User: What surface does this 88-residue minibinder cover on its target, a putative Xre family DNA-binding protein from Mycobacteriales?

Target: MPAGKLDDYAPDRVKLIRERSGVSLREIAARCGVTVGTVRSWEAGRLTPSETNGVKLASALRVHVAEFTNTPRNQPTLRQMRQWLGWSGAVAADKAGIGVTPVYTAESYTSPIPERIQIALADAYGVNSDAIVAAWKRGQQRAFGDISQS

Starting binder: SLSEEEKEKIAQFLFEEFQKKIGGGAKLDISKATQFFFDNLEELAEKMRKHFKEQGASEALQNISAKHDAEEIFNIFTEEVEEKIAEQ

Computed backbone of the complex, before any changes:
């Protein structure tokens, strides 16, 4: 079931990027295949773009999708790695040659990712397994706590 | 993802609810439609689930979630409102 899904979405950044680009709401809507009302609602923060619409919006504005988030491009969570490719969990599972349940289980951040799954996701996402583990740890920290170290 | 038939059912349901709110002869306005949708989103999702369950519609329609489906159903709704405005 689809949902507006970009984690850590920053609607003020979308509005700023569009305004600086000089591209109208109508043109963005046309490029993304959505209504002007949808684009307005993305910029207002009333709606969060799905993974696929996030990539369409990034393409329409000629930026990377991370620019619409408060997450540094080099520090995605595991879920953000697939989101920034424009992939649902089902698409990620298909690309990795695994079931969809392991994808969502990994993204729950509740248990370590089995090595076979780390390797499959790394291959599909075009990174090494260490990057998968680091992204998983960032996701776990964001979801549950509080490893604020001082 | 939703079939075209499912999208049409959503569009029809939401448009009828909007018309009940504004009155059947009222001039259609995207700004009012947007306000209506977001002011009533949880209630609309619940009404859709109940309505489509009673009709025996697809599982997707019976399980519409405000949290997860808002973008898609808003886009469907505003497409319908825009079409109706163009027909005026």

Reply: It covers a patch of helices and loops running roughly from Gly33 to Asn53 of the target, using its own second and fourth helices. All structures and binding effects here are computed rather than measured. Each design mutates the best binder so far, the parent sequence, and is compared with it.

User: Binder Phe38 rests against target Ser41, Arg46 and Leu47, His68 grazes Pro2 and Ala3, and Asn75 touches Val34 and hydrogen-bonds to Thr35 and Thr38. Is binding better with leucine in place of Phe38, asparagine in place of His68 and aspartate in place of Asn75?

Reply: No, it is predicted to be far worse, with no reliable bound arrangement. Lost aromatic packing and a new charge among the hydrogen bonds could both contribute.

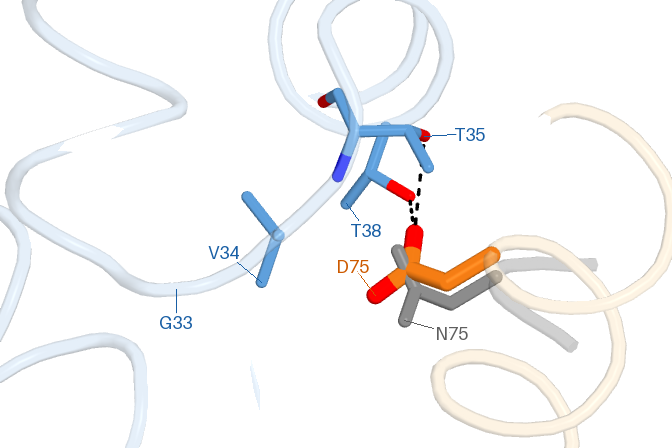
Aspartate in place of Asn75, with the old side chain gray, the new one orange, and target Gly33, Val34, Thr35 and Thr38 blue. Here and below, any dashes link polar atoms that lie close in one sampled model; a bond that most other predictions lack is treated as absent in the text.

User: Binder Gln35 and Glu72 lack steady contacts, and Asp69 just brushes target Ala3. Does the hold weaken with leucines in place of Gln35 and Asp69, and methionine in place of Glu72?

Reply: Yes, the predicted hold falls sharply, and the binder's placement becomes uncertain. The old contacts don't explain this, though three hydrophobic replacements may suit these polar sites poorly.

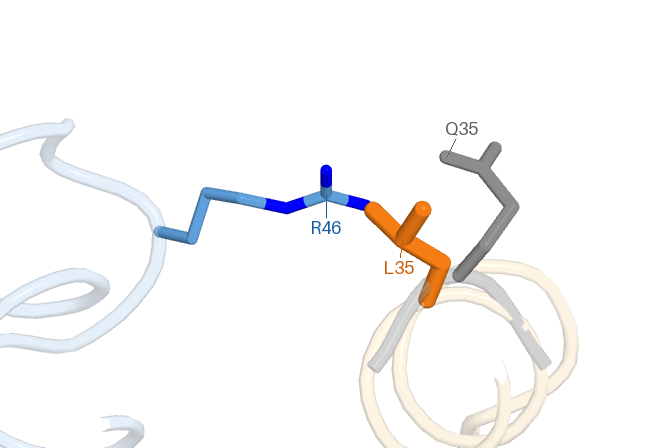
Leucine in place of Gln35, overlaid on the parent's pose near target Arg46.

User: Binder Thr34 has no steady partner, Phe74 lies against target Gly37, Thr38 and Leu47, and Asn75 bonds to Thr35 and Thr38. Asparagine in place of Thr34, methionine in place of Phe74, glutamine in place of Asn75: gain, loss or wash?

Reply: A large predicted loss, without a dependable pose. Methionine lacks the flat ring, and glutamine may overreach asparagine's partners.

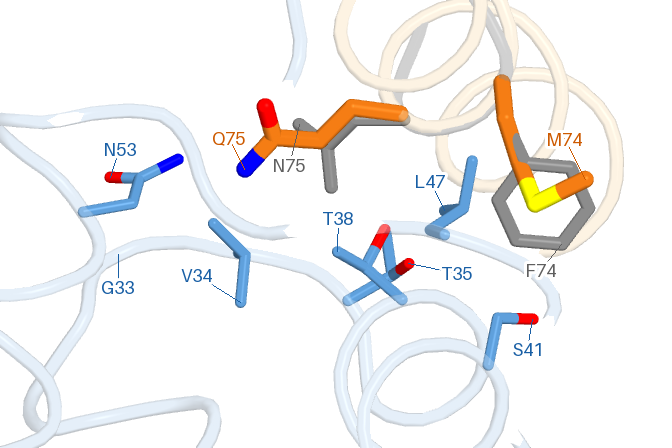
Glutamine 75 and methionine 74, overlaid on the parent's pose by target Gly33, Val34, Thr35, Thr38, Ser41, Leu47 and Asn53.

User: Binder Glu71 hydrogen-bonds to target Trp42, Asn53 and the Ser50 backbone, Phe38 covers Leu47, and Glu72 is free. Is binding better with glutamine in place of Phe38, valine in place of Glu71 and tyrosine in place of Glu72?

Reply: No, computed binding is far worse, and no clear complex emerges. Valine's side chain cannot make those hydrogen bonds, which is one plausible cause.

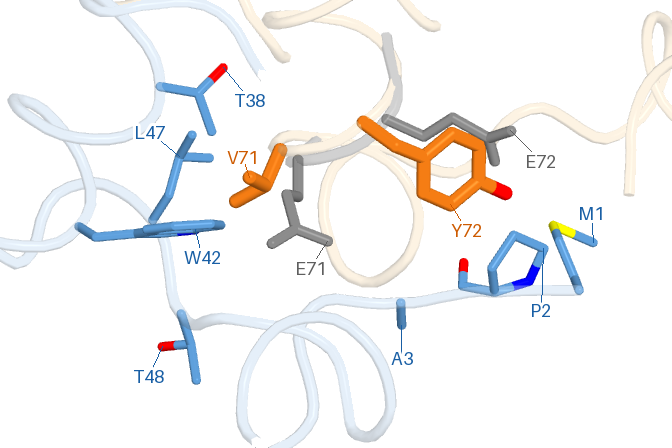
Valine 71 and tyrosine 72, overlaid on the parent's pose by target Met1, Pro2, Ala3, Thr38, Trp42, Leu47 and Thr48.

User: Both interface phenylalanines touch target Leu47. Do proline in place of Phe38 and histidine in place of Phe74 reduce the hold?

Reply: Yes, the modelled hold is greatly reduced, with no trustworthy pose. Proline may distort the second helix, and histidine may be too polar for this patch.

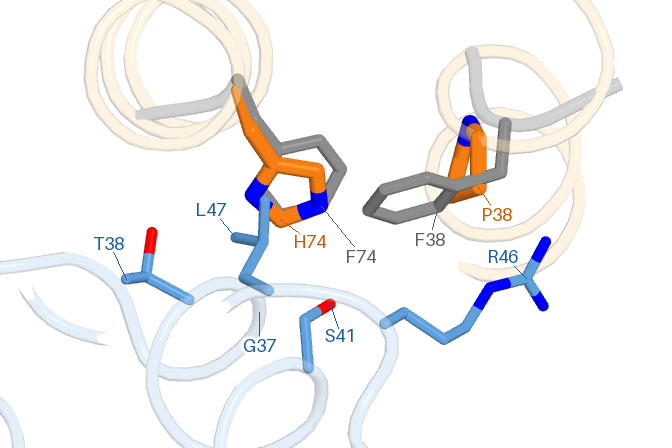
Histidine 74 and proline 38, overlaid on the parent's pose by target Gly37, Thr38, Ser41, Arg46 and Leu47.

User: In the binder's fourth helix, Lys67 lacks a steady contact, His68 grazes target Pro2 and Ala3, and Thr78 hydrogen-bonds to Thr35. Glutamate in place of Lys67, aspartate in place of His68, leucine in place of Thr78: gain, loss or wash?

Reply: A predicted gain, so this becomes the parent sequence. Glu67 makes a backbone hydrogen bond with target Lys5, Asp68 meets Pro2, and Leu78 covers Thr35 and Gly37. Any of these might help.

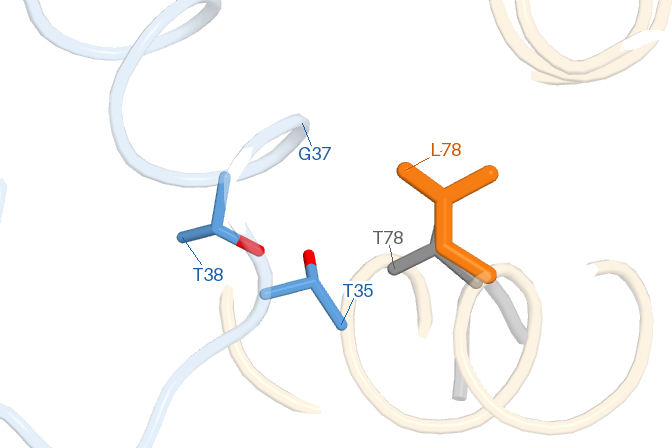
Leucine in place of Thr78, beside target Thr35, Gly37 and Thr38.

User: Binder Thr34 now skims target Ser41 and Arg46. Is binding better with asparagine in its place?

Reply: No, it is predicted to be far worse. Asn34 skims only Arg46. Binder Asp69 picks up target Pro2, but Asp68 loses it, Phe38 loses Ser41 and Glu71 loses Leu47, suggesting that this edge position affects how the binder sits.

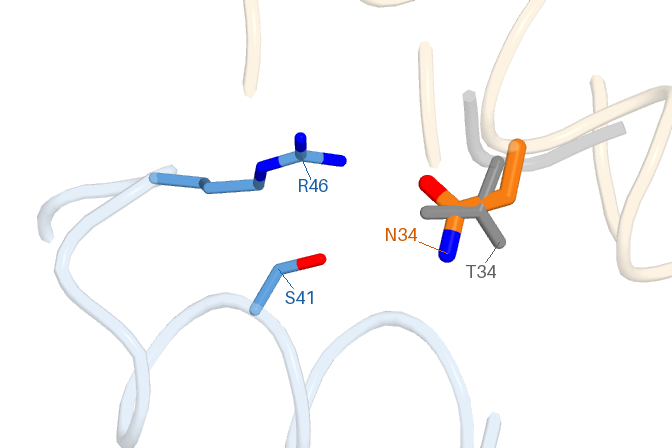
Asparagine in place of Thr34, near target Ser41 and Arg46.

User: Binder Phe38 touches target Ser41, Arg46 and Leu47, Glu71 bonds to Trp42, Ser50 and Asn53, and Glu79 leans on Thr35. Does the hold weaken with aspartate in place of Phe38, isoleucine in place of Glu71 and tyrosine in place of Glu79?

Reply: Yes, the expected hold is far weaker, with no settled placement. Removing a ring and a hydrogen-bond network together probably costs too much.

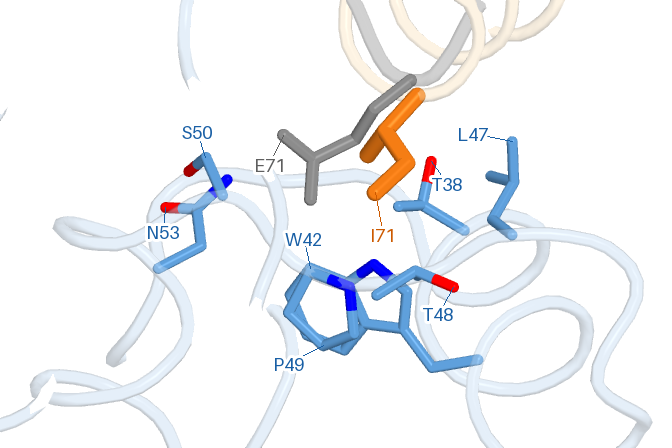
Isoleucine in place of Glu71, overlaid on the parent's pose by target Thr38, Trp42, Leu47, Thr48, Pro49, Ser50 and Asn53.

User: Just phenylalanine in place of Glu79, which leans on target Thr35: gain, loss or wash?

Reply: A large computed loss, leaving the pose uncertain. A bulky nonpolar ring seems ill suited to this spot beside a polar loop residue.

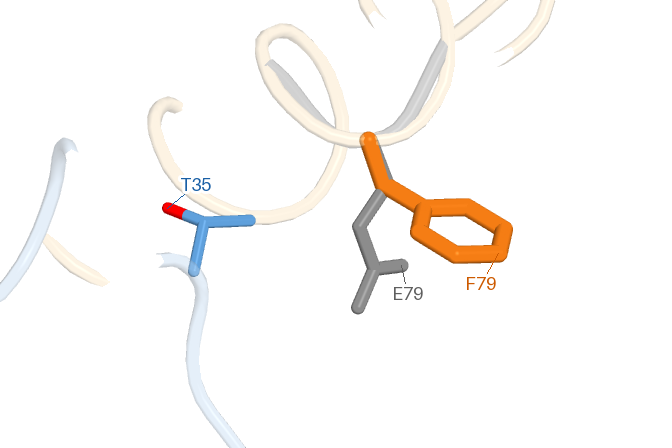
Phenylalanine in place of Glu79, overlaid on the parent's pose by target Thr35.

User: Binder Leu2, in a loop, has no steady contact, while Asp68 meets target Pro2. Is binding better with phenylalanine in place of Leu2 and histidine in place of Asp68?

Reply: Yes, predicted binding improves, and both mutations carry forward. Phe2 has no steady contact either, and the restored His68 only grazes target Pro2 and Ala3, so the contacts leave the gain unexplained.

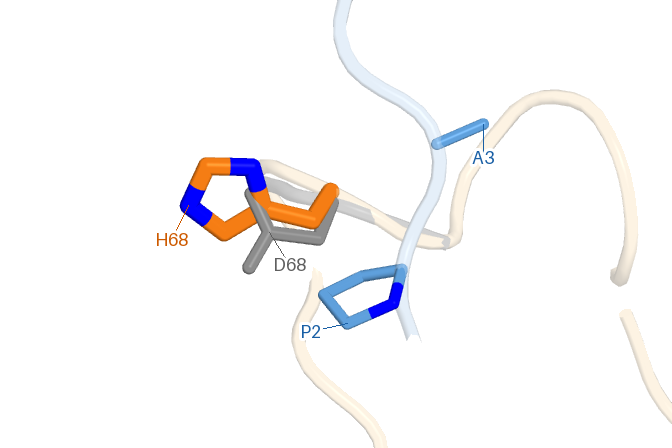
Histidine in place of Asp68, near target Pro2 and Ala3.

User: Does tryptophan in place of Phe74, which lies against target Gly37, Thr38 and Leu47, reduce the hold?

Reply: Yes, the modelled hold drops steeply, with no convincing complex. The larger ring probably cannot fit so close to the target helix.

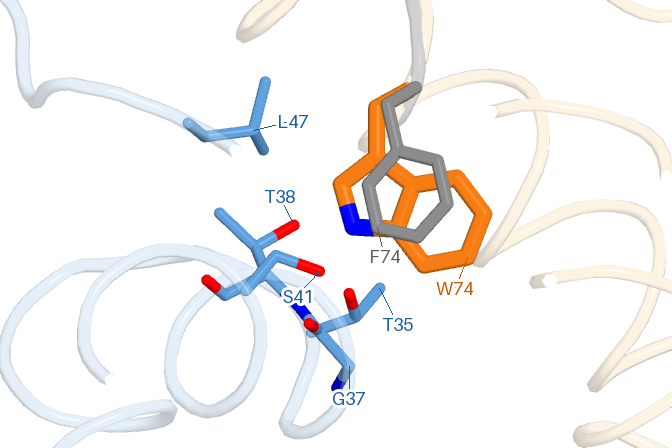
Tryptophan in place of Phe74, overlaid on the parent's pose by target Thr35, Gly37, Thr38, Ser41 and Leu47.

User: Binder Ser1 has no steady partner, and Thr34 skims target Ser41 and Arg46. Asparagine in place of Ser1, valine in place of Thr34: gain, loss or wash?

Reply: A predicted loss. Val34 skims only Arg46, while binder His68 settles against target Pro2 and Glu71 loses Leu47. Threonine's shape and hydroxyl may both matter, though the valine isn't tested alone.

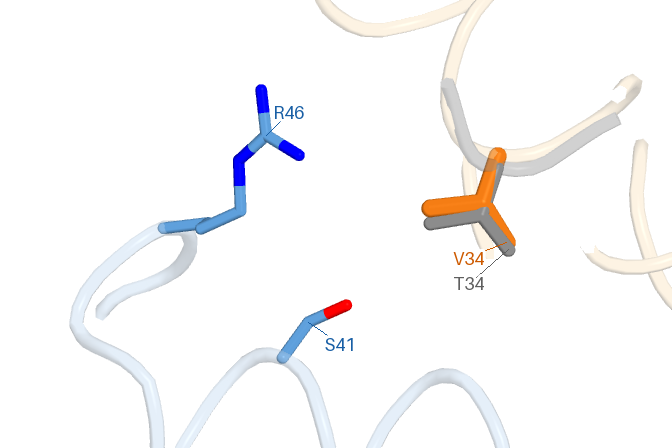
Valine in place of Thr34, near target Ser41 and Arg46.

User: Is binding better with aspartate in place of Gln35, which sits in the binder's second helix without a steady contact?

Reply: Yes, it is predicted to be better, and this becomes the parent sequence. Asp35 forms a salt bridge with target Arg46, and binder His68 gains packing against Pro2. The pairing of opposite charges is the likely reason.

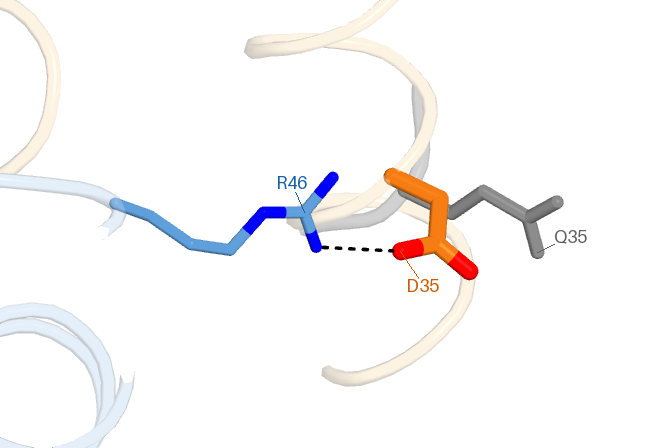
Aspartate in place of Gln35, beside target Arg46.

User: Binder Glu67 now brushes target Lys5, Leu78 covers Thr35 and Gly37, and Glu82 grazes Thr35. Does the hold weaken with lysine in place of Glu67, threonine in place of Leu78 and aspartate in place of Glu82?

Reply: No, the predicted hold becomes firmer, and all three carry forward. Lys67 makes a backbone hydrogen bond with target Lys5, Thr78 regains its hydrogen bond to Thr35, and Asp82 grazes Thr35. Those bonds may help, but no mutation is isolated. All three changes from the first improvement are now reversed.

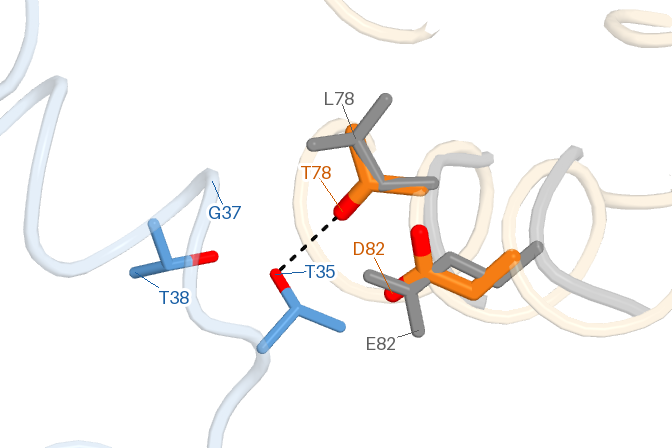
Threonine in place of Leu78 and aspartate in place of Glu82, near target Thr35, Gly37 and Thr38.

User: Binder Phe38 and Phe74 share target Leu47, and Asn75 bonds to Thr35 and Thr38. Lysine in place of Phe38, aspartate in place of Phe74, alanine in place of Asn75: gain, loss or wash?

Reply: A large predicted loss, with no reliable placement. Charges replace both rings and alanine offers no polar group, probably undoing much of the interface.

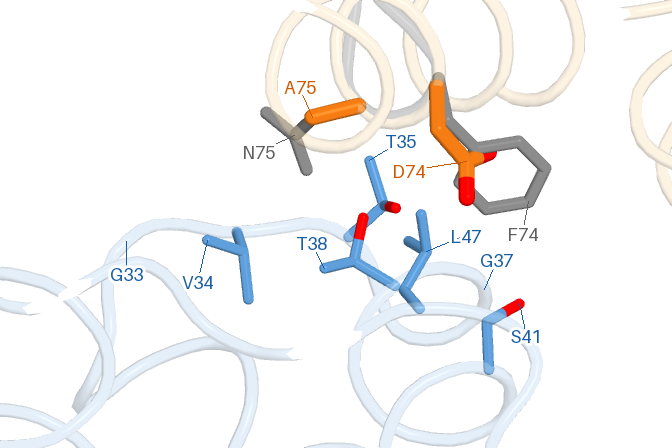
Alanine 75 and aspartate 74, overlaid on the parent's pose by target Gly33, Val34, Thr35, Gly37, Thr38, Ser41 and Leu47.

User: Binder Asp39 brushes target Arg46, and Phe74 covers Gly37, Thr38 and Leu47. Is binding better with tryptophan in place of Asp39 and serine in place of Phe74?

Reply: No, computed binding is far worse, and the pose is unresolved. Serine likely leaves a gap, and losing an acid near Arg46 may add to the cost.

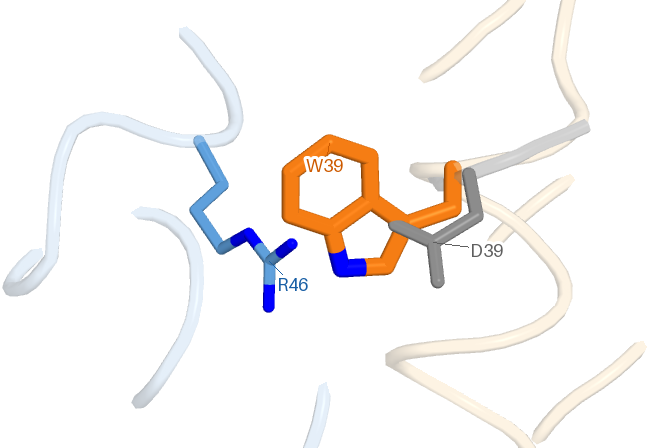
Tryptophan in place of Asp39, overlaid on the parent's pose by target Arg46.

User: Binder Phe38 touches target Ser41, Arg46 and Leu47, His68 meets Pro2, and Glu79 meets Thr35. Do glutamate in place of Phe38, phenylalanine in place of His68 and tyrosine in place of Glu79 reduce the hold?

Reply: Yes, the expected hold is far weaker, with no dependable complex. An acid near Arg46 may not replace the ring's packing, and position 79 again carries an aromatic.

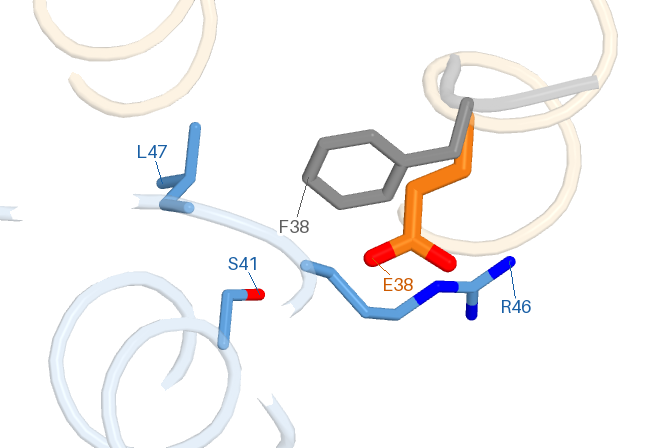
Glutamate in place of Phe38, overlaid on the parent's pose by target Ser41, Arg46 and Leu47.

User: Binder Glu71 bonds to target Trp42, Ser50 and Asn53 and also touches Leu47 and Pro49. Aspartate in its place: gain, loss or wash?

Reply: A large predicted loss. Asp71 still touches Leu47 and bonds to Asn53 and the Ser50 backbone, but loses Trp42, Pro49 and the other Ser50 bond. The charge is unchanged, so reach appears decisive.

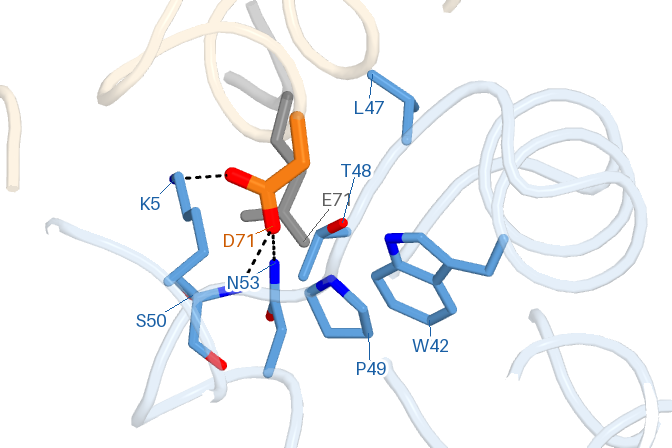
Aspartate in place of Glu71, among target Lys5, Trp42, Leu47, Thr48, Pro49, Ser50 and Asn53.

User: Binder Phe38 rests on target Ser41, Arg46 and Leu47, and Lys67 has its backbone bond with Lys5. Is binding better with aspartates in place of Phe38 and Lys67?

Reply: No, it is predicted to be far worse, with no clear pose. Lost ring packing is a likely cause, though Phe38 is never mutated alone.

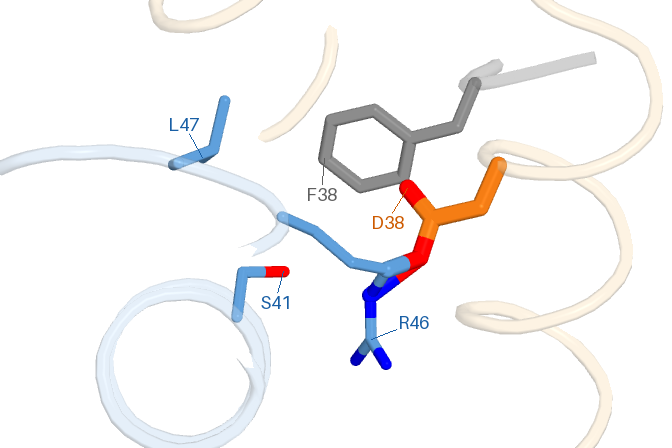
Aspartate in place of Phe38, near target Ser41, Arg46 and Leu47.

User: Which design ranks best overall?

Reply: This one: SFSEEEKEKIAQFLFEEFQKKIGGGAKLDISKATDFFFDNLEELAEKMRKHFKEQGASEALQNISAKHDAEEIFNIFTEEVDEKIAEQ

Relative to the start, it has phenylalanine in place of Leu2, aspartate in place of Gln35 and aspartate in place of Glu82. Its predicted binding is far better, and its interface is modelled with confidence.

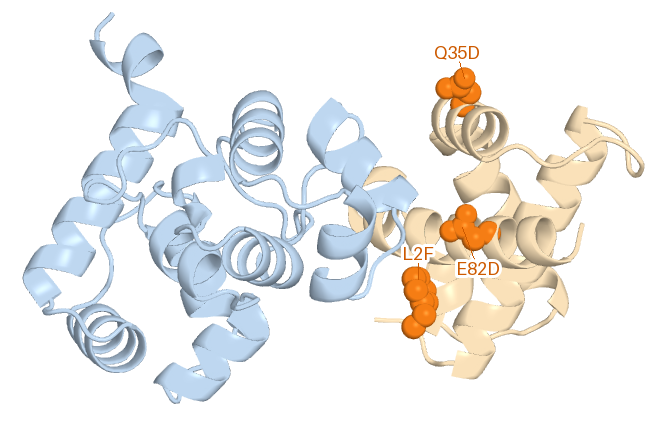
The final complex, with the target pale blue, the binder pale orange and side chains that differ from the start as orange spheres.

User: What does this target want from a binder?

Reply: The predictions favor phenylalanines at binder positions 38 and 74 around target Leu47, a glutamate at 71 long enough to reach Trp42, Ser50 and Asn53, and an aspartate at 35 to pair with Arg46. They also favor threonine at binder position 34, and polar Asn75, Thr78 and Glu79 around target Thr35, although leucine at 78 appears in improved designs too. The evidence for positions 38, 75 and 78 comes only from combined mutations.

They disfavor shortening Glu71, enlarging Phe74 to tryptophan, and putting asparagine at 34 or an aromatic at 79. Designs that trade either interface ring for a polar or charged side chain are consistently predicted to bind far worse.